A cysteine set between a tyrosine and a proline marked one loop of the site studied here, on a bacterial UPF0033 domain-containing protein. The neighboring helices mixed hydrophobic side chains with acidic and basic ones. The binder was an antibody Fv. Structures and binding effects were all predicted by computation, and none was measured.

Target sequence, possibly one domain of the protein: MADVKVDKSIDARGSYCPGPLMELIKSIKGAEVGSVIEVLSSDLGSAKDIPEWVAKVGHELVYNEKASDGEYWRIAVKKVK

Starting Fv: VH: EVQLQQSGAELVKPGASVKLSCTASGFTVYNNPMHWVKQRPEQGLEWIGRIDLRGGSTKYDPKFQGKATITADTSSNSAYLQLSSLTSEDTAVYYCSRQYGASSLDYWGQGTLVTVSA VL: DIQMTQSPSSLSASLGGKVTITCKASQDLYAILAWYQHKPGKGPRLLIHYASDLQPGIPSRFSGSGSGRDYSFSISNLEPEDIATYYCLQIMDSPTFGGGTKLEIK

Co-folded model of the target and the binder:
Amino acid sequence: MADVKVDKSIDARGSYCPGPLMELIKSIKGAEVGSVIEVLSSDLGSAKDIPEWVAKVGHELVYNEKASDGEYWRIAVKKVK
Amino acid sequence: EVQLQQSGAELVKPGASVKLSCTASGFTVYNNPMHWVKQRPEQGLEWIGRIDLRGGSTKYDPKFQGKATITADTSSNSAYLQLSSLTSEDTAVYYCSRQYGASSLDYWGQGTLVTVSA
Amino acid sequence: DIQMTQSPSSLSASLGGKVTITCKASQDLYAILAWYQHKPGKGPRLLIHYASDLQPGIPSRFSGSGSGRDYSFSISNLEPEDIATYYCLQIMDSPTFGGGTKLEIK
Repeated sequence: MADVKVDKSIDARGSYCPGPLMELIKSIKGAEVGSVIEVLSSDLGSAKDIPEWVAKVGHELVYNEKASDGEYWRIAVKKVK
Repeated sequence: EVQLQQSGAELVKPGASVKLSCTASGFTVYNNPMHWVKQRPEQGLEWIGRIDLRGGSTKYDPKFQGKATITADTSSNSAYLQLSSLTSEDTAVYYCSRQYGASSLDYWGQGTLVTVSA
Repeated sequence: DIQMTQSPSSLSASLGGKVTITCKASQDLYAILAWYQHKPGKGPRLLIHYASDLQPGIPSRFSGSGSGRDYSFSISNLEPEDIATYYCLQIMDSPTFGGGTKLEIK
């Protein structure tokens, strides 16, 4: 469980690949450096693809957790540049 | 080992329908979206649509709305492509493919040739 | 729909040489682009995903680069087995292939 302050949380649980990643990308582009953005996703691929994309473009993965209260993932990313 | 085995070649008449199969091994069609792709002779690859059983959705390229029907069956671990009202424009090789996360179609079937001949 | 413009449509090169193929997208792909090799009678083979990441088992003479709307794919030290048609693909929206590049080796 992460204790990080989240500046924005995107509920993308109604979306499927690549929707959750697209929502994250849009939000990161508009955010200030240092912002922590969380995505909630029911899509099986988000737990793999978001960390891979984050590493590719050079942001910071803060946490990637399967939720305890449902079938979804909580994935938080910090904009570092 | 991931494999996709497609059904055999089809020779069909204009106006008929055909149903192609794609049987998966090494993964389940329930957990991985399955895509269909068309290639006409001497042409490039064209996306037809996908089925995402776990997500409960099926999506088509607008060009194939009304032409193609994609289904899947967990008991046989197979995806299917049905093509209706066949014309010479439907003569092509049809591929199935597995979606790997959000980024790629990583495994492909061997292709099924459909020939529509008057 | 995202449009993919792949260039050139065909090319011919010598063994041991190097070729470069480009894809331009109608909008930013955020490095979410894959490259495929396609030989007659077989299904396409994934070579590169996320613009530059080689799939396991793919020789390092295959490479990719690019960002935004502009992506490149190169093959160095060309071998006879590289005779194929190559495609880029995006799946951010409805999947769209580039038009393909037919490679011949003389």

Numbering is sequential along each chain and follows no antibody scheme. Binder residues are labelled VH or VL, and all others belong to the target. Each mutant was built on and compared with the parent sequence, the best design up to that point.

In the starting model, VL Tyr30, VL Ile32 and VL Met92 covered a largely hydrophobic patch formed by Leu21, Met22, Ile25, Lys29 and Trp53. CDR-L2 faced the charged residues Asp49, Glu52 and Lys56. VH Arg54 hydrogen-bonded to the Ser42 backbone, while VH Ala102 lay against Pro18 and bonded to Asp49 through its own backbone.

The mutant combining VH G55S, VL I32L and VL Y50R was predicted to bind worse. VH Gly55 had only grazed Tyr16, but VL Ile32 had rested on Leu21 and Trp53, and VL Tyr50 had hydrogen-bonded to Asp49 and lain against Glu52. No reliable complex was obtained, so the three effects could not be separated.

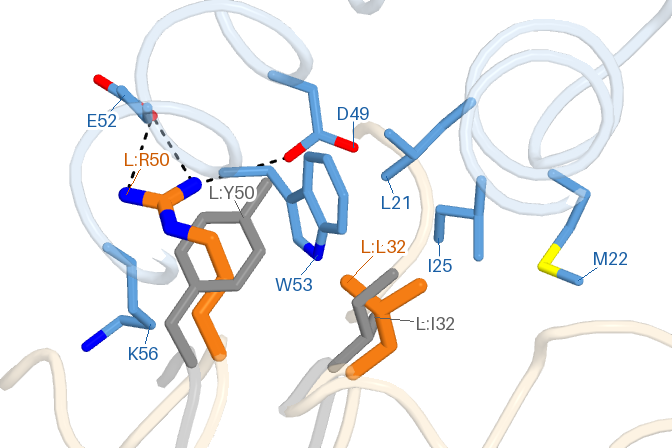
VL Y50R and VL I32L near Leu21, Asp49, Glu52 and Trp53, with old side chains gray, new ones orange and target residues blue. These views use one predicted model apiece and draw its polar contacts as dashes; a bond that most other predictions lack is treated as absent in the text.

VL S52Q decreased predicted affinity. The serine in CDR-L2 had hydrogen-bonded to Lys56. Glutamine can also accept such a bond but may have been too long here, although the mutant's placement was too uncertain to tell.

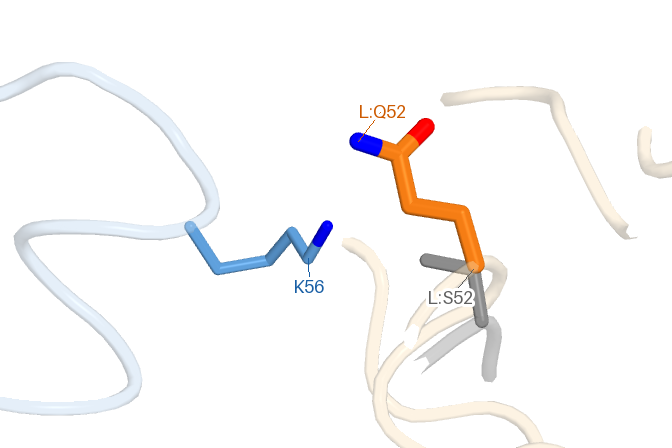
VL S52Q beside Lys56.

VL Y50R on its own gave a poorer predicted binder. Arginine might seem suited to Asp49 and Glu52, yet replacing the tyrosine that engaged both left the model unable to settle on a pose. This mutation alone could therefore have accounted for the earlier triple mutant's result.

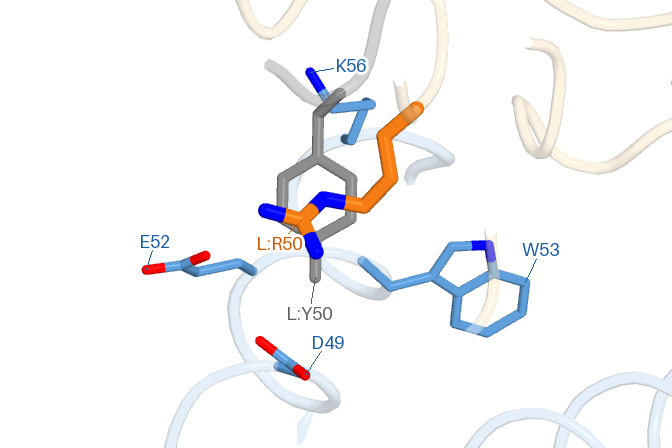
VL Y50R with Asp49, Glu52, Trp53 and Lys56.

With VH D52E, VH S103E and VL I32V, predicted affinity was essentially unchanged. The longer VH Glu52 made fuller contact with Tyr16, and VH Glu103 brushed Leu21, Met22 and Asp49 where serine had no stable contact. The smaller VL Val32 lost Leu21 and only skimmed Ile25 and Trp53, while VL Asp53 came near the like-charged Glu52. Gains and losses may have cancelled, and the parent sequence was kept.

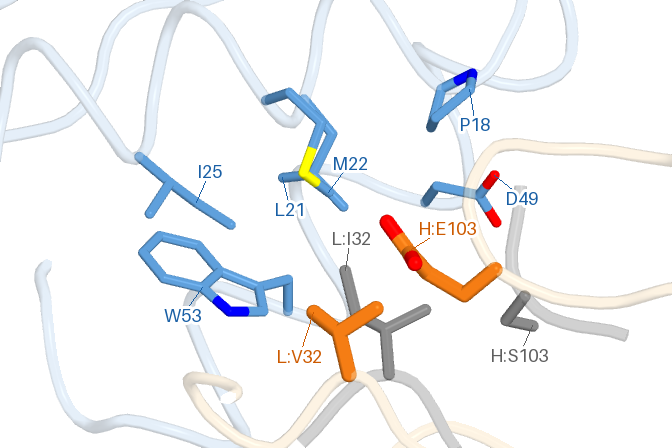
VL I32V and VH S103E among Leu21, Met22, Ile25, Asp49 and Trp53.

VL A31V increased predicted affinity and became the parent sequence. In CDR-L1, alanine had scarcely reached Lys56, whereas valine packed against it, probably using the lysine's aliphatic stem as a hydrophobic surface. Elsewhere, VH Arg50 met Cys17, VH Ala102 shifted from Pro18 to Leu21, and VL Tyr50 kept its hydrogen bond to the Asp49 backbone but not to the side chain.

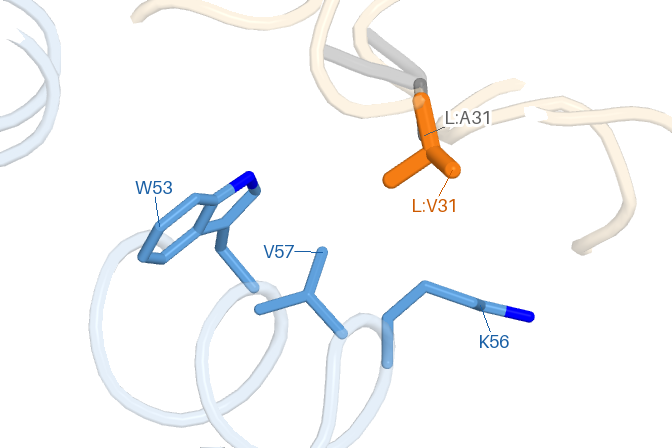
VL A31V with Trp53, Lys56 and Val57.

The VL Y50K mutant was less likely to bind, by the model. Lysine formed salt bridges with Asp49 and Glu52, but gave up the tyrosine's bond to the Asp49 backbone and its packing on Glu52 and Trp53. VH Ala102 also lost its bond to Asp49, and VL Ile32 moved from Leu21 to Ile25. Together with the arginine result, this suggested that the ring's fit mattered more than complementary charge.

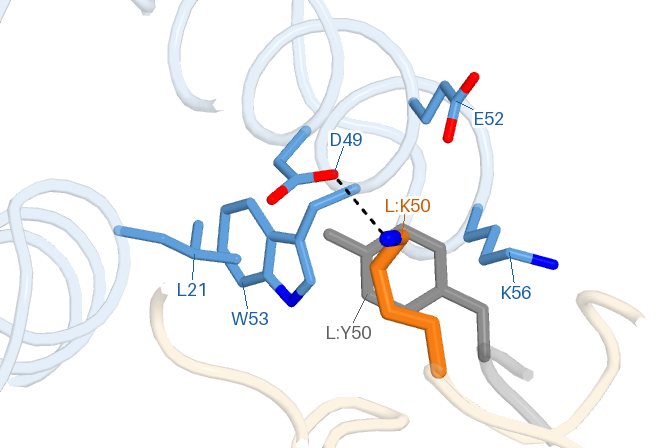
VL Y50K with Leu21, Asp49, Glu52, Trp53 and Lys56.

Combining VH G101Y, VL V31A and VL D53G lowered predicted affinity. The new CDR-H3 tyrosine lay against Lys48 and Asp49, where glycine had made only light contacts. However, VL Ala31 no longer packed on Lys56, and VL Gly53 could not replace the aspartate's salt bridge to it. VH Pro33 also left Tyr16, and VL Ile32 left Leu21. The looser hold on Lys56 was a plausible contributor.

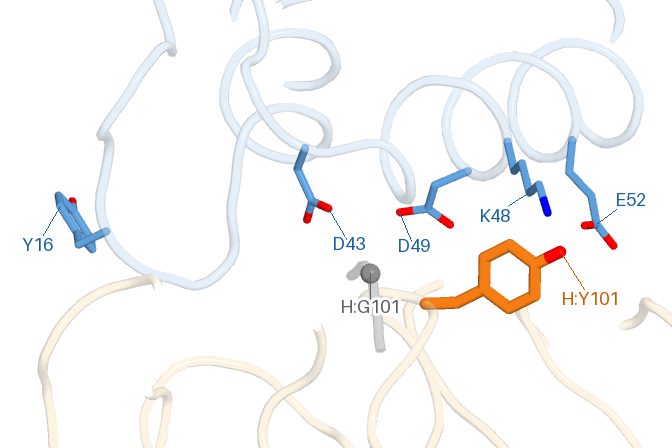
VH G101Y with Tyr16, Asp43, Lys48, Asp49 and Glu52.

The mutant carrying VH D52V, VH Q99N and VL D53T was predicted to bind far better and became the parent sequence. In CDR-H2, valine packed on Tyr16, a ring the aspartate had only brushed. The shorter amide at VH position 99 moved from Tyr16 to Cys17, and VL Thr53 replaced the salt bridge to Lys56 with a hydrogen bond. VH Tyr100 gained Leu44 and VL Tyr30 engaged Lys29, while VH Arg50 left Cys17. Removing two carboxylates near a partly acidic surface may have helped, but no mutation could be credited individually.

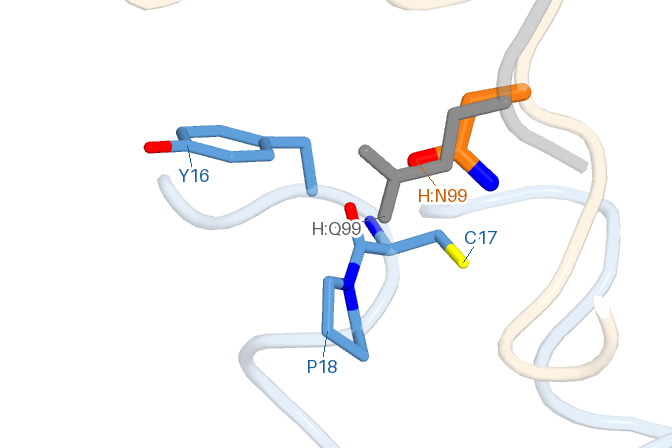
VH Q99N beside Tyr16, Cys17 and Pro18.

VH P33G, VH A102P and VL T53Q together made a poorer predicted binder. VH Gly33 lost the proline's contact with Tyr16, and VL Gln53 did not maintain the bond to Lys56. VH Pro102, which has no backbone NH to donate, lost the hydrogen bond to Asp49. Any of these losses could have contributed.

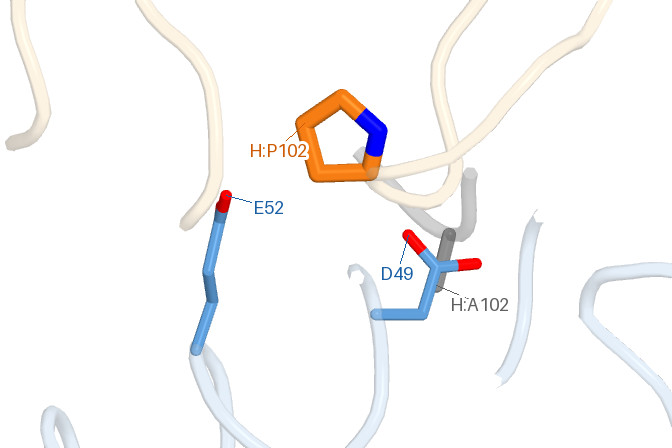
VH A102P near Asp49 and Glu52, with the old binder superposed on the new pose.

The combination of VH S57L, VL H49Y and VL T53D was inferior by the score. VH position 57 had no stable target contact with either side chain. The framework residue VL His49 had hydrogen-bonded to Glu52, which tyrosine merely grazed. VL Asp53 restored the salt bridge to Lys56, but that was not enough to keep this mutant level with the parent sequence.

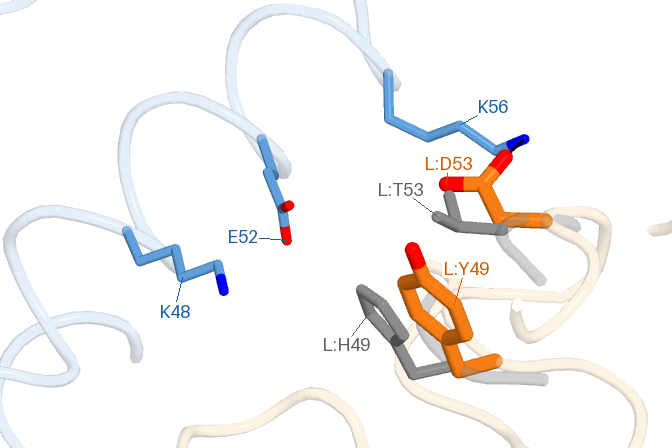
VL H49Y and VL T53D with Lys48, Glu52 and Lys56.

Predicted affinity fell sharply with VH N99D, VH G101L and VL T53P. The parent residues had, respectively, packed on Cys17, sat lightly against Cys17, Gly45 and Asp49, and hydrogen-bonded to Lys56. No dependable pose emerged, so added charge, added bulk in CDR-H3 and loss of the threonine hydroxyl all remained possible causes.

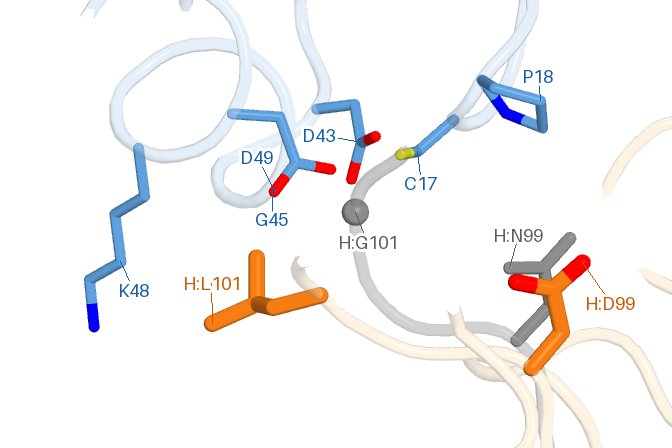
VH G101L and VH N99D with Cys17, Pro18, Asp43, Gly45, Lys48 and Asp49.

VL M92V left predicted affinity about level and was not adopted. Valine in CDR-L3 packed on Met22 as methionine had, suggesting that a smaller hydrophobic group sufficed. VH Tyr100 exchanged Leu44 and Gly45 for Lys48, and VH Ser103 bonded to Lys48, without evident net benefit.

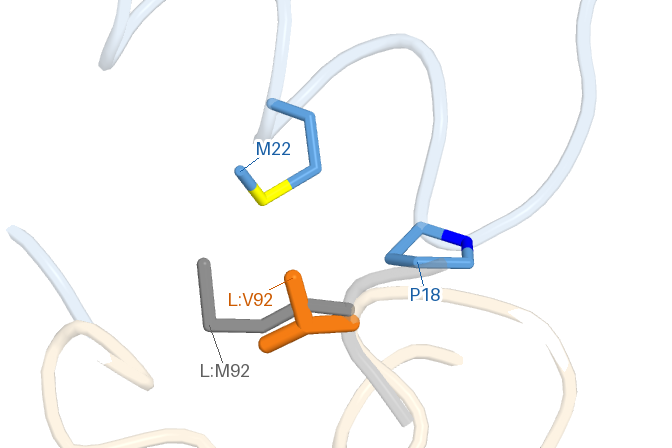
VL M92V with Pro18 and Met22.

The VL S52R mutant was predicted to bind worse. Arginine lay against Lys56 without the serine's hydrogen bond, placing one positive charge beside another, and VH Tyr100 lost Gly45. Like the glutamine result, this pointed to a preference for a short polar side chain.

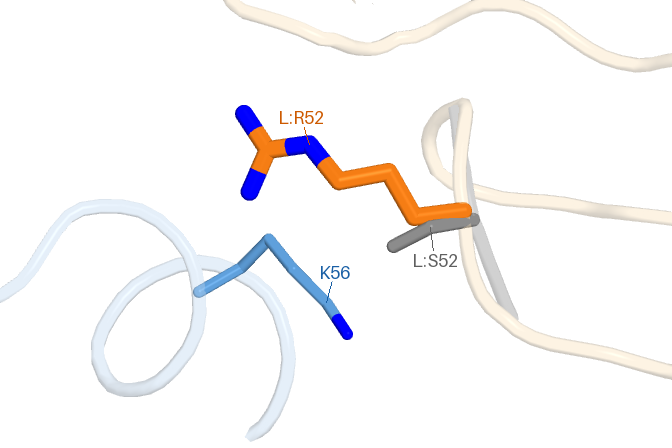
VL S52R beside Lys56.

VH N99S was a comparable predicted binder, and the parent sequence was retained. Serine gave up the asparagine's packing on Cys17, while VH Tyr100 shifted from Leu44 to Lys48. The asparagine's contact therefore appeared dispensable.

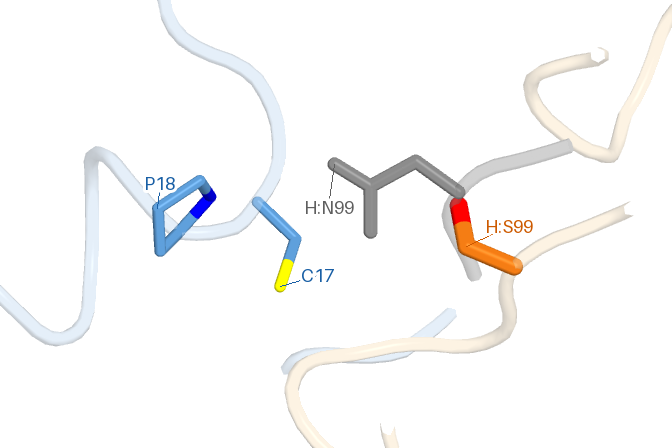
VH N99S beside Cys17 and Pro18.

The model rated the mutant with VH G101L, VL I32L and VL S52N less likely to bind. VH Leu101 reached Lys48 and Asp49, VL Leu32 traded Leu21 for Met22, Ile25 and Trp53, and VL Asn52 preserved the bond to Lys56. Meanwhile VH Tyr100 lost Leu44 and Gly45, and VL Tyr30 no longer packed on Lys29. The new contacts may have displaced better ones, although the responsible mutation was not isolated.

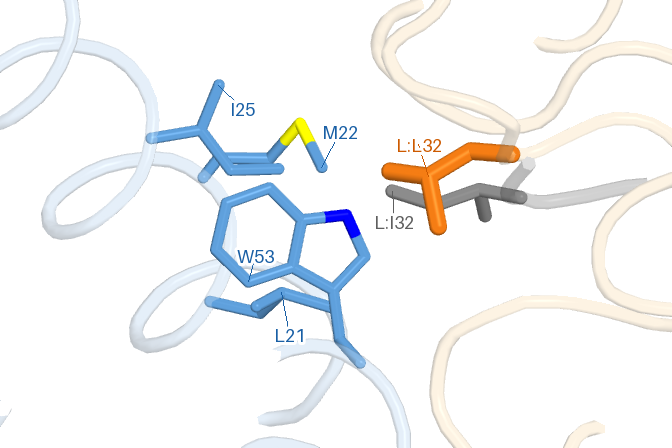
VL I32L among Leu21, Met22, Ile25 and Trp53.

VH P33Q raised predicted affinity and became the parent sequence. The CDR-H1 proline had packed on Tyr16, whereas glutamine hydrogen-bonded to the Cys17 backbone, and VL Tyr50 gained contact with Lys56. The amide probably helped by satisfying a main-chain polar group that proline could not.

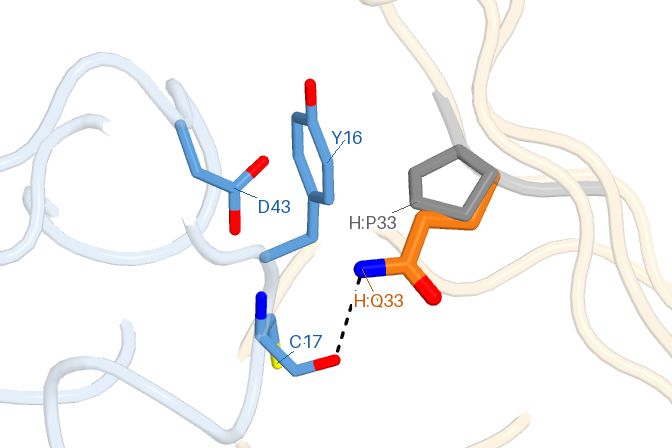
VH P33Q near Tyr16, Cys17 and Asp43, with the old binder superposed on the new pose.

This mutant was the best design overall, carrying VH P33Q, VH D52V, VH Q99N, VL A31V and VL D53T. It was predicted to bind far better than the starting Fv, and its interface was modelled with confidence.

Final Fv: VH: EVQLQQSGAELVKPGASVKLSCTASGFTVYNNQMHWVKQRPEQGLEWIGRIVLRGGSTKYDPKFQGKATITADTSSNSAYLQLSSLTSEDTAVYYCSRNYGASSLDYWGQGTLVTVSA VL: DIQMTQSPSSLSASLGGKVTITCKASQDLYVILAWYQHKPGKGPRLLIHYASTLQPGIPSRFSGSGSGRDYSFSISNLEPEDIATYYCLQIMDSPTFGGGTKLEIK

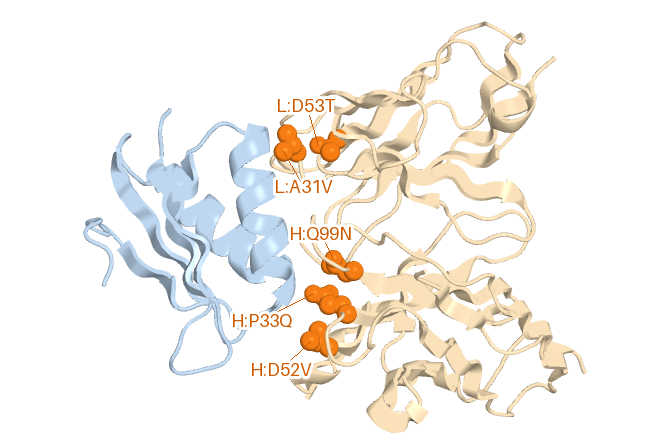
The whole final complex, with the target pale blue, the binder pale orange and side chains that differ from the start as orange spheres.

Overall, the predictions favored close packing and neutral hydrogen bonds around the target's charged helix. They preferred tyrosine at VL position 50, across Asp49, Glu52, Trp53 and Lys56, and valine over alanine at VL position 31. Lys56 was best served by the short hydroxyl side chains of VL Ser52 and VL Thr53. The best model also used VL His49 against Glu52, and VH Ala102 and VH Ser103 against Asp49.

At the cysteine loop, the predictions favored a glutamine at VH position 33 reaching the Cys17 backbone, alongside VH Val52 on Tyr16, while VH Arg54 engaged Ser42 and Glu71. The hydrophobic patch remained covered by VL Tyr30 on Ile25 and Lys29, VL Ile32 on Leu21, and methionine or valine at VL position 92 on Met22. The predictions argued against basic residues at VL position 50 and long side chains at VL position 52. Bulk at VH position 101 and proline at VH position 102 or VL position 53 were also disfavored, though only in combination with other mutations.